# Designing a minibinder against a YpoC family protein

The target was a YpoC family protein from Pallidibacillus.

Target sequence: MNYQMKNSDPLYHPLFFIDTEEPKDFFPDENVYYKSSDMKHRLYPWNTPDESVKDLISQWHDLNSIICHNFKQRQKDMIQRKMVKALSLFMKLLFWSNGSPVTLNNLKKDLGNLSIKPINIVDRLSFIMEKPSLYPSFLQLSELFVEQHKAYYRNKVMVAKKE

Starting binder sequence: QESMVINGLRKLLKSKDKDSEKRVELLKFMLDDVKDDPDKAKLKKKFKKLVKGNNGKIDFDDSMELMVEILKIIMRQLEKESQ

Predicted starting complex, target first:
Amino acid sequence: MNYQMKNSDPLYHPLFFIDTEEPKDFFPDENVYYKSSDMKHRLYPWNTPDESVKDLISQWHDLNSIICHNFKQRQKDMIQRKMVKALSLFMKLLFWSNGSPVTLNNLKKDLGNLSIKPINIVDRLSFIMEKPSLYPSFLQLSELFVEQHKAYYRNKVMVAKKE
Amino acid sequence: QESMVINGLRKLLKSKDKDSEKRVELLKFMLDDVKDDPDKAKLKKKFKKLVKGNNGKIDFDDSMELMVEILKIIMRQLEKESQ
């Protein structure tokens, strides 16, 4: 049954249908890219990862502070929405570090194909996405951001050493 | 799956918490994730005994043991709800 369900929308994932928002609200660049053949050749954030990675990390630092405050004040009802936003930032960091747009509809396979990624990413990310409101999920996501940020710059340094 | 999550959290306790106070904070937040029932009450008593006996501090080994116990109860409660 599950193997016969086809989802042709690269941005389809139930997690990103929350409140009044849907995947296009979290991934506007990917939405333009996937929905328009005429726009496939424009410059996207995954084509300029140095600038995009800095922006994503800055947004994550601001959001991390807010989520940490929500936990300290026991404001659990606010945490799920912010963790979904944080997950969207991490998905961008992960895929854009590899020069690729985010894809969600075949995530396990696509994560396996990424060359710049944290160890055990499939299991770690799956846990967070299934249970985003838990404090262990927030801590794990925080570690994933640090690991991916370091992995991106480590790869960049290694490529630059060709001299 | 569960063992990979535990291993990730173990690294976090080692790499980021050189201070007993940070270990105590971690355990407090994880306890808040546990739903109110007898399991939570038992965990809170164990946490209080470990911390009170050590001047509001907890060592790495006790932190690790309690963290694993809390996580297993959280996962059990979530599985029970999904049935």
């Amino acid at each position: 049954m599950n193997y016969q369900m086809k989802n042709s929308d690269p941005l389809y994932h139930p997690l990103f249908f929350i409140d009044t928002e849907e995947p296009k609200d979290f991934f506007p660049d990917e939405n333009v890219y996937y929905k328009s053949s005429d726009m496939k050749h424009r410059l996207y954030p995954w084509n300029t990862p140095d600038e995009s990675v800095k922006d994503l990390i800055s947004q994550w630092h601001d959001l991390n502070s807010i989520i940490c405050h929500n936990f300290k004040q026991r404001q659990k009802d606010m945490i799920q929405r912010k963790m979904v936003k944080a997950l969207s930032l991490f998905m961008k960091l992960l895929f854009w570090s590899n020069g690729s747009p985010v894809t969600l509809n075949n995530l396990k396979k696509d994560l396996g194909n990424l060359s710049i990624k944290p160890i055990n990413i499939v299991d770690r990310l799956s846990f967070i996405m299934e249970k985003p409101s838990l404090y262990p999920s927030f801590l794990q996501l925080s570690e994933l951001f640090v690991e991916q940020h370091k992995a991106y710059y480590r790869n960049k340094v290694m490529v630059a050493k060709k001299e | 799956q569960e063992s990979m999550v535990i291993n990730g959290l173990r690294k976090l306790l080692k790499s980021k918490d050189k201070d007993s106070e940070k270990r105590v904070e971690l355990l407090k937040f994880m306890l808040d994730d546990v739903k109110d029932d007898p399991d939570k009450a038992k965990l809170k008593k164990k946490f209080k005994k470990l911390v009170k006996g050590n001047n509001g501090k907890i060592d790495f080994d006790d932190s690790m043991e309690l963290m694993v116990e809390i996580l297993k109860i959280i996962m059990r409660q979530l599985e029970k709800e999904s049935q």

All structures and effects on binding described here were predicted by computer, not measured in an experiment.

## Step 1: V5I

The first change lengthened V5, in the binder's helix 1, to isoleucine. The starting design had no reliable placement on the target, so no contacts could be assigned to the valine.

The variant ranked about the same, and the starting design was kept. Its placement was also uncertain, leaving no contacts to interpret.

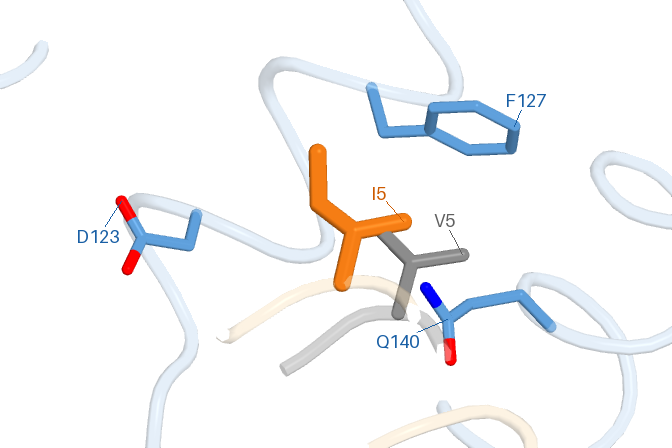
V5I is shown with the old side chain in gray, the new one in orange, and target residues D123, F127 and Q140 in blue. Dashes in these pictures mark polar contacts in a single prediction; the text counts only contacts that most of the models share.

## Step 2: M4I

The neighboring binder residue, M4, likewise had no assignable partners when it was changed to isoleucine.

The result was a predicted gain, and M4I was carried forward. The binder now took up a defined position, with I4 resting against target N120, D123 and R124. A stiffer, branched side chain may have fitted the carbon portions of these polar residues better than flexible methionine.

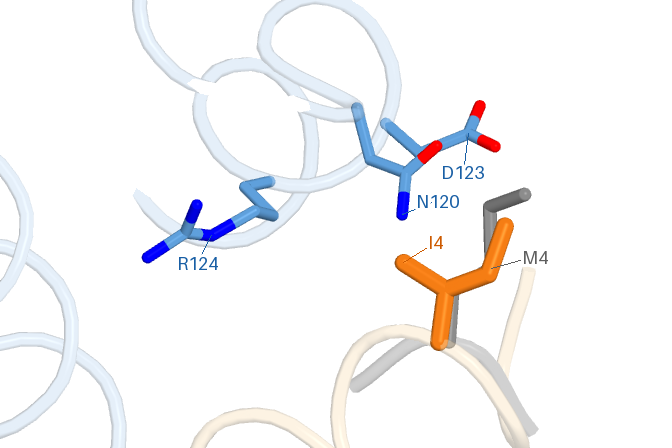
M4I is shown with target N120, D123 and R124.

## Step 3: E25Y

In the binder's helix 2, E25 only grazed target K72. It was replaced by tyrosine.

This design scored far below the best design so far and was dropped. It could no longer be placed reliably. Lost attraction to the lysine or the bulk of the ring may have contributed, although so light a contact hardly explained so large a loss.

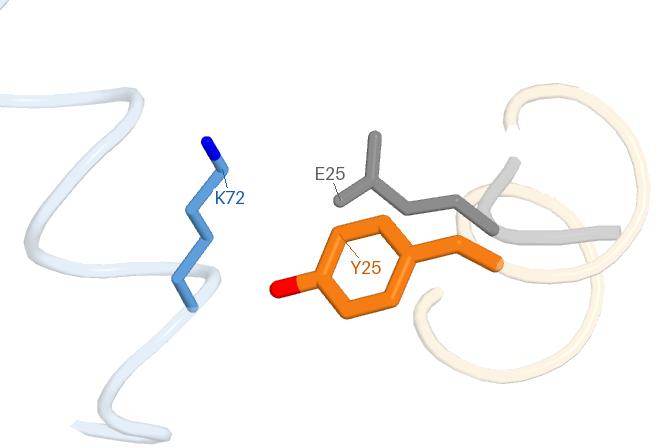
E25Y is overlaid on the earlier design's pose, beside target K72.

## Step 4: E25K and M75Q

Two binder changes came together. E25, at the edge of target K72, became lysine, while M75 in helix 4, which lay against target F127, became glutamine.

The pair was predicted to bind far worse, and neither change was kept. The binding position became uncertain. A positive charge near target K72 and a polar amide against the target F127 ring were both plausible liabilities, but their effects could not be separated.

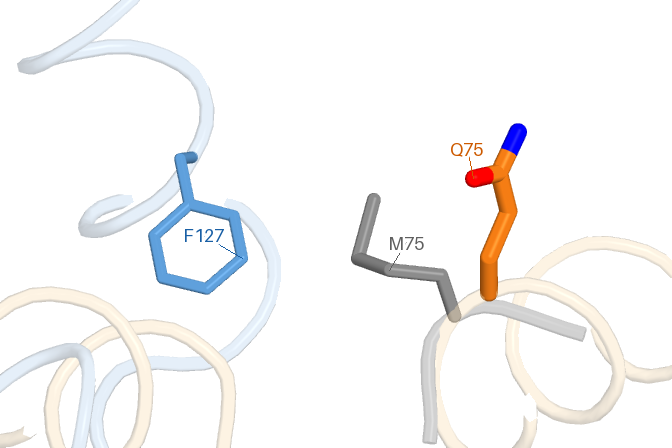
M75Q is overlaid on the earlier design's pose, beside target F127.

## Step 5: K16Y

Binder K16, in helix 1, had no consistent contact with the target. It was changed to tyrosine.

The ranking was essentially unchanged, so lysine stayed. Tyrosine found no lasting partner either, suggesting that this position lay outside the working interface.

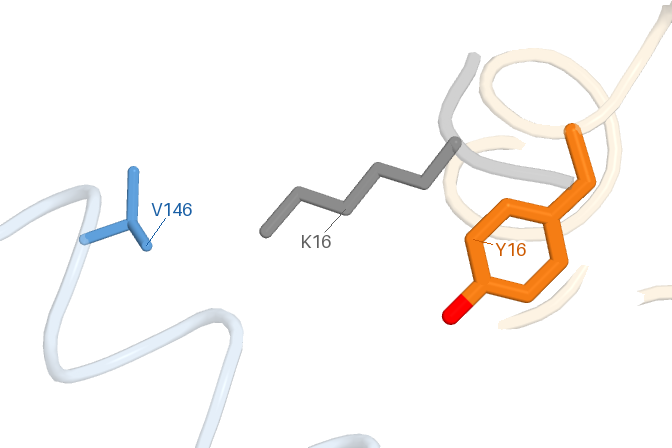
K16Y is shown with target V146.

## Step 6: D32E

D32, in the binder's helix 2, formed a salt bridge with target R74. Changing it to glutamate preserved the charge and added one methylene group.

The variant ranked worse and was set aside. No dependable binding geometry emerged. In this version of the binder, the longer side chain may have positioned its charge less well, since salt bridges depend on distance and angle.

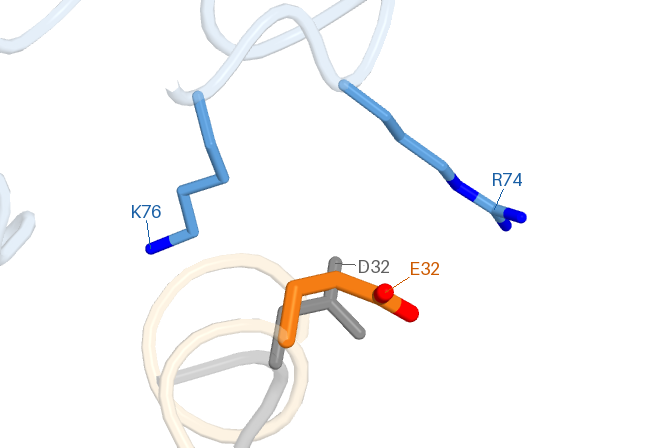
D32E is shown with target R74 and K76.

## Step 7: E25S

Binder E25, with its glancing contact to target K72, was shortened to serine.

A predicted loss followed, and glutamate was retained. The binder's placement was again unresolved. Because a small residue also did harm, bulk alone could not account for the results here. Both serine and tyrosine removed a negative charge, which may have attracted the target's lysine even without a close salt bridge.

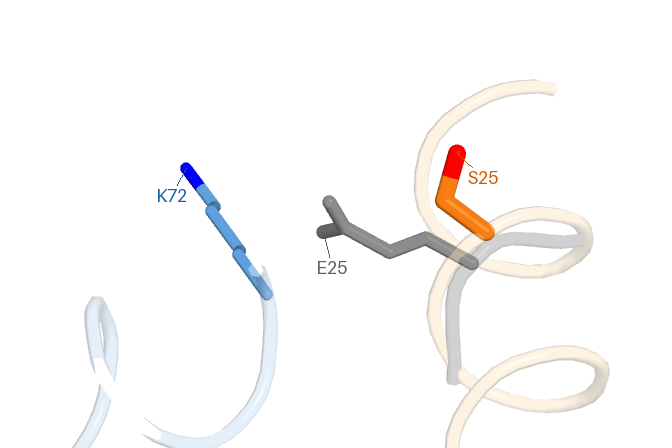
E25S is overlaid on the earlier design's pose, beside target K72.

## Step 8: Q1S and F29N

The binder's N-terminal Q1, which brushed target D123, became serine. F29 in helix 2, nestled against target F71, K72 and Y135, became asparagine.

Together they scored below the best design so far and were discarded. The complex was too uncertain to give new contacts. Removing a ring from between two aromatic residues and a lysine's carbon chain was a likely cost, although Q1S could also have contributed.

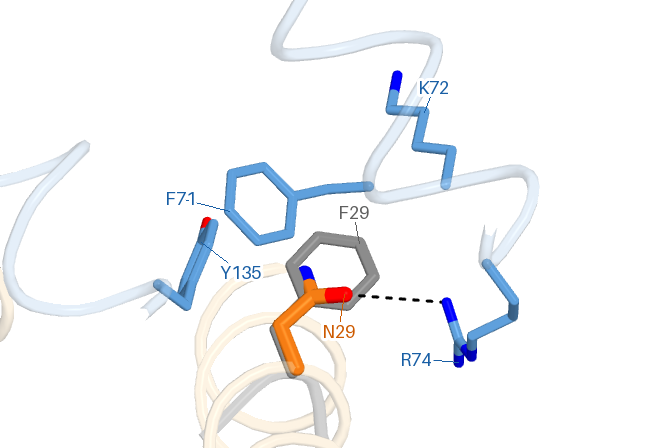
F29N is shown with target F71, K72, R74 and Y135.

## Step 9: G8S

G8, in the binder's helix 1, made only marginal contact with target Q140. It was changed to serine.

This variant was predicted to bind better and became the best design so far. S8 formed a hydrogen bond to target Q140, while packing was lost between binder L9 and target P136 and between binder L26 and target L139. The new bond may have outweighed those losses, and replacing flexible glycine may also have steadied the helix.

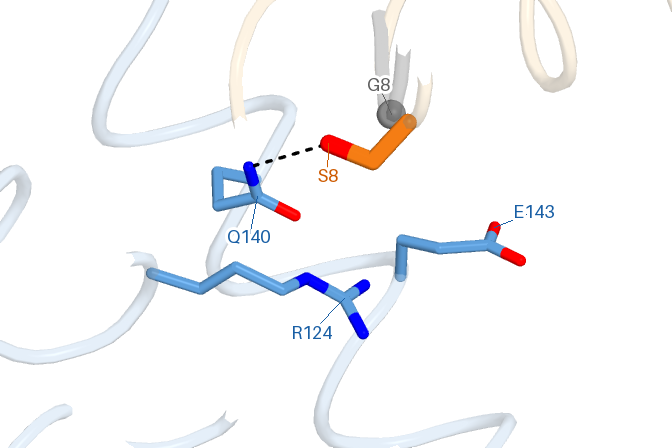
G8S is shown with target R124, Q140 and E143.

## Step 10: Q1M and I74M

Methionine replaced both binder Q1, which lightly touched target D123, and binder I74 in helix 4, which skimmed target L134 and P136.

The predicted loss was large, and both changes were dropped. The binder had no clear position on the target. The faint original contacts did not explain this, and neither change was tested alone.

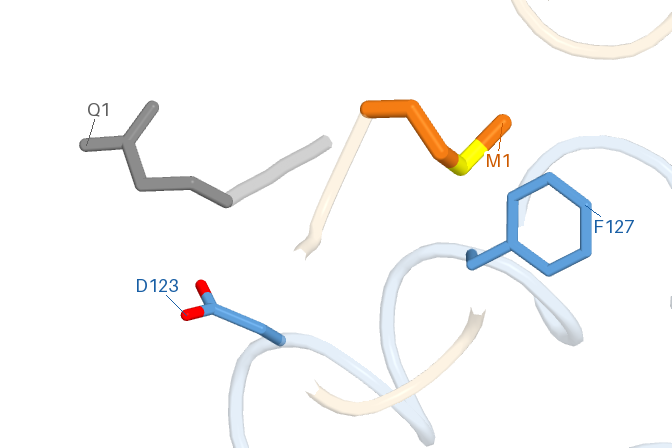
Q1M is overlaid on the earlier design's pose, with target D123 and F127.

## Step 11: L71I

Binder L71, in helix 4, sat against target P136. It was exchanged for its isomer, isoleucine.

The design ranked worse, so leucine remained. I71 still met the target's proline, and the contacts alone did not account for the difference. Branching closer to the backbone may have worsened the fit against the ring or suited the helix less well.

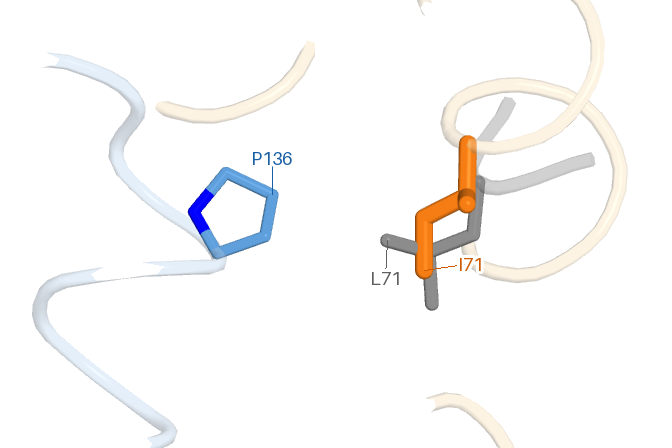
L71I is shown with target P136.

## Step 12: V5I

The change from step 1 returned, now in a binder carrying M4I and G8S. Here V5 rested on target F127.

It scored above the best design so far and was adopted. I5 reached target R124 as well as F127. Elsewhere, binder Q1 gained a hydrogen bond to the backbone of target D123, and binder L26 regained its packing against target L139. The extra carbon probably became useful only once helix 1 had a settled position, which would explain why it made no difference earlier.

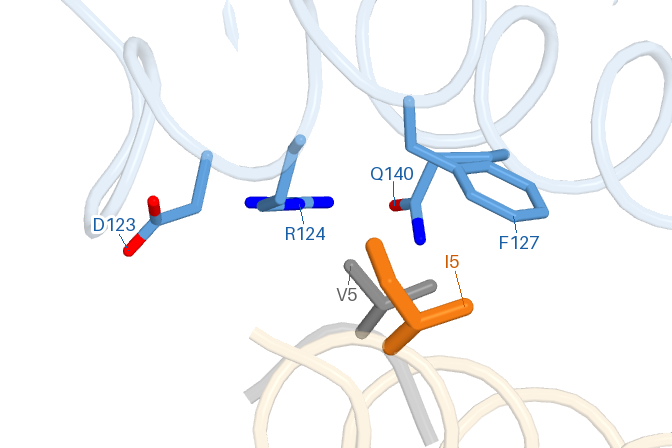
V5I is shown with target D123, R124, F127 and Q140.

## Step 13: D33I

Binder D33, in helix 2, formed a salt bridge with target K76, lay against target L134 and hydrogen-bonded to the backbone of target Y135. It was changed to isoleucine.

The variant ranked far worse and was not kept. It lacked a trustworthy placement. A hydrocarbon side chain can neither pair with a charge nor accept a hydrogen bond, so the change probably removed a polar anchor.

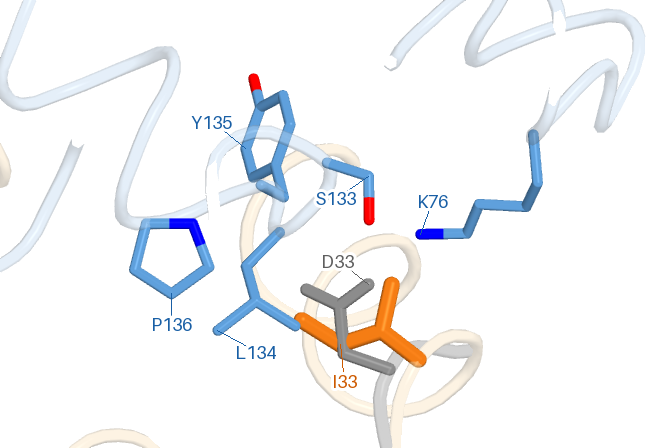
D33I is overlaid on the earlier design's pose, with target K76, S133, L134, Y135 and P136.

## Step 14: E25M and F29H

Binder E25, still just in reach of target K72, became methionine. Binder F29, which contacted target F71, K72 and Y135, became histidine.

The combination was predicted to bind worse and was set aside. M25 grazed target Y135, while H29 held on to target F71 and Y135 but not K72. Binder Q1 also lost its hydrogen bond to target D123, and binder I5 its packing against target R124. The missing charge, the smaller and more polar ring, or both may have shifted the binder.

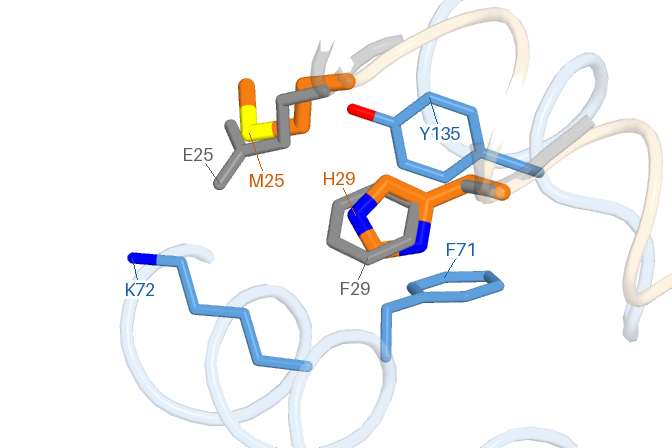
F29H and E25M are shown with target F71, K72 and Y135.

## Step 15: M30R

M30, in the binder's helix 2, leaned on target P136. Arginine was put in its place.

This brought a large predicted loss, and methionine stayed. No reliable arrangement of the complex was found. A long, charged side chain was probably hard to bury against the nonpolar proline ring.

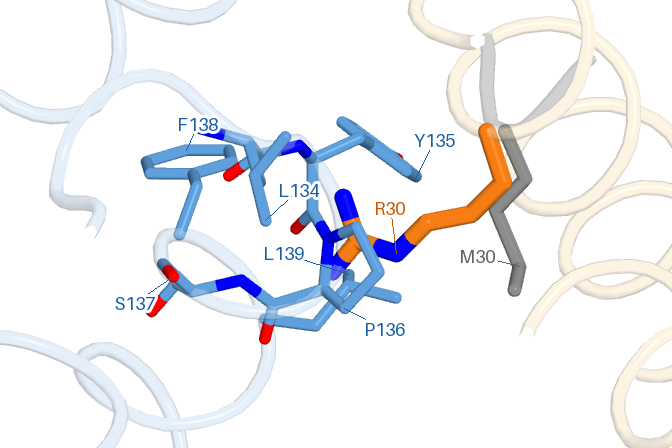
M30R is overlaid on the earlier design's pose, with target residues L134 through L139.

## Step 16: L26T and D32E

Binder L26 in helix 2, packed against target Y135 and L139, became threonine. Binder D32, the salt-bridge partner of target R74, again became glutamate.

The pair scored far above the best design so far, and both changes were carried forward. T26 contacted only target Y135, E32 maintained the bridge to target R74, and binder L9 gained packing against target P136 and Q140.

The smaller threonine may have let the helices settle differently, bringing L9 in and accommodating glutamate's reach. However, L26T was never tested alone, and G8S and V5I had been added since D32E ranked worse in step 6. The gain could therefore be credited only to the pair.

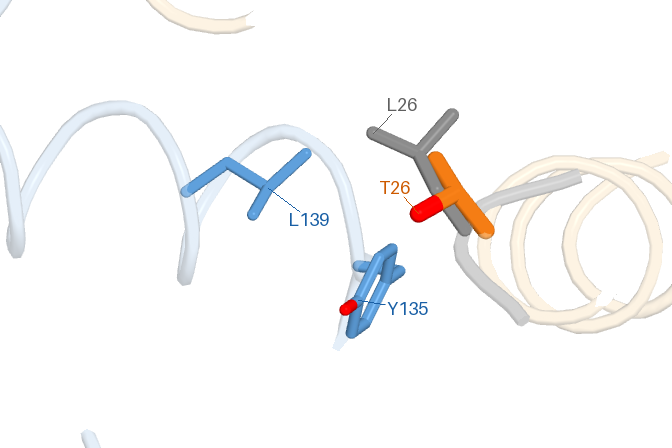
L26T is shown with target Y135 and L139.

## Step 17: M75L

Binder M75, lying against target F127, was changed to leucine.

There was no clear predicted gain or loss, so methionine was retained. L75 preserved the contact, and binder L78 also came to rest on target F127. Either nonpolar residue seemed to suit the ring, and the added contact brought no evident benefit.

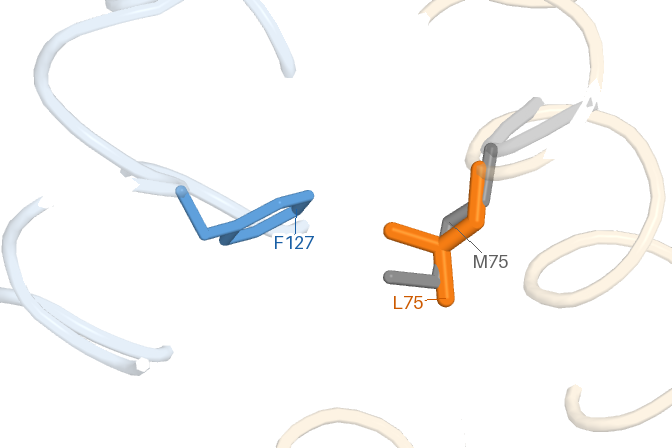
M75L is shown with target F127.

## The final design and what the target favored

The best design overall came from step 16. It carried M4I, V5I, G8S, L26T and D32E, ranked far better than the start, and had a confidently predicted interface.

Final binder sequence: QESIIINSLRKLLKSKDKDSEKRVETLKFMLEDVKDDPDKAKLKKKFKKLVKGNNGKIDFDDSMELMVEILKIIMRQLEKESQ

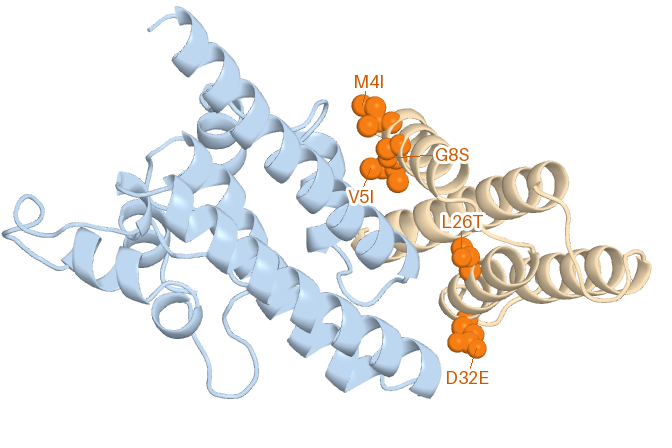
The final complex is shown with the target in pale blue, the binder in pale orange, and side chains that differ from the start as orange spheres.

Along the binder's helix 1, the predictions favored isoleucine at positions 4 and 5, covering target N120, D123, R124 and F127, and a small hydrogen-bonding residue at position 8 for target Q140. Binder L9 and L12 extended the packing over target P136, L139, Q140 and E143, while the terminal Q1 bonded to the backbone of target D123.

In helix 2, they favored acidic residues at positions 32 and 33, facing target R74 and K76, with D33 also bonding to the target backbone. Glutamate at 32 was favored only in the later design, alongside threonine at 26. Binder F29 and M30 supplied aromatic and nonpolar surface for target F71, Y135 and P136. In helix 4, the preference was for leucine at 71 against target P136, and methionine or leucine at 75 against target F127.

The predictions argued against replacing binder E25 despite its light contact, and against arginine at 30 or isoleucine at 33 or 71. More polar residues at 29 and 75 also appeared unfavorable, although they were tested only alongside other changes.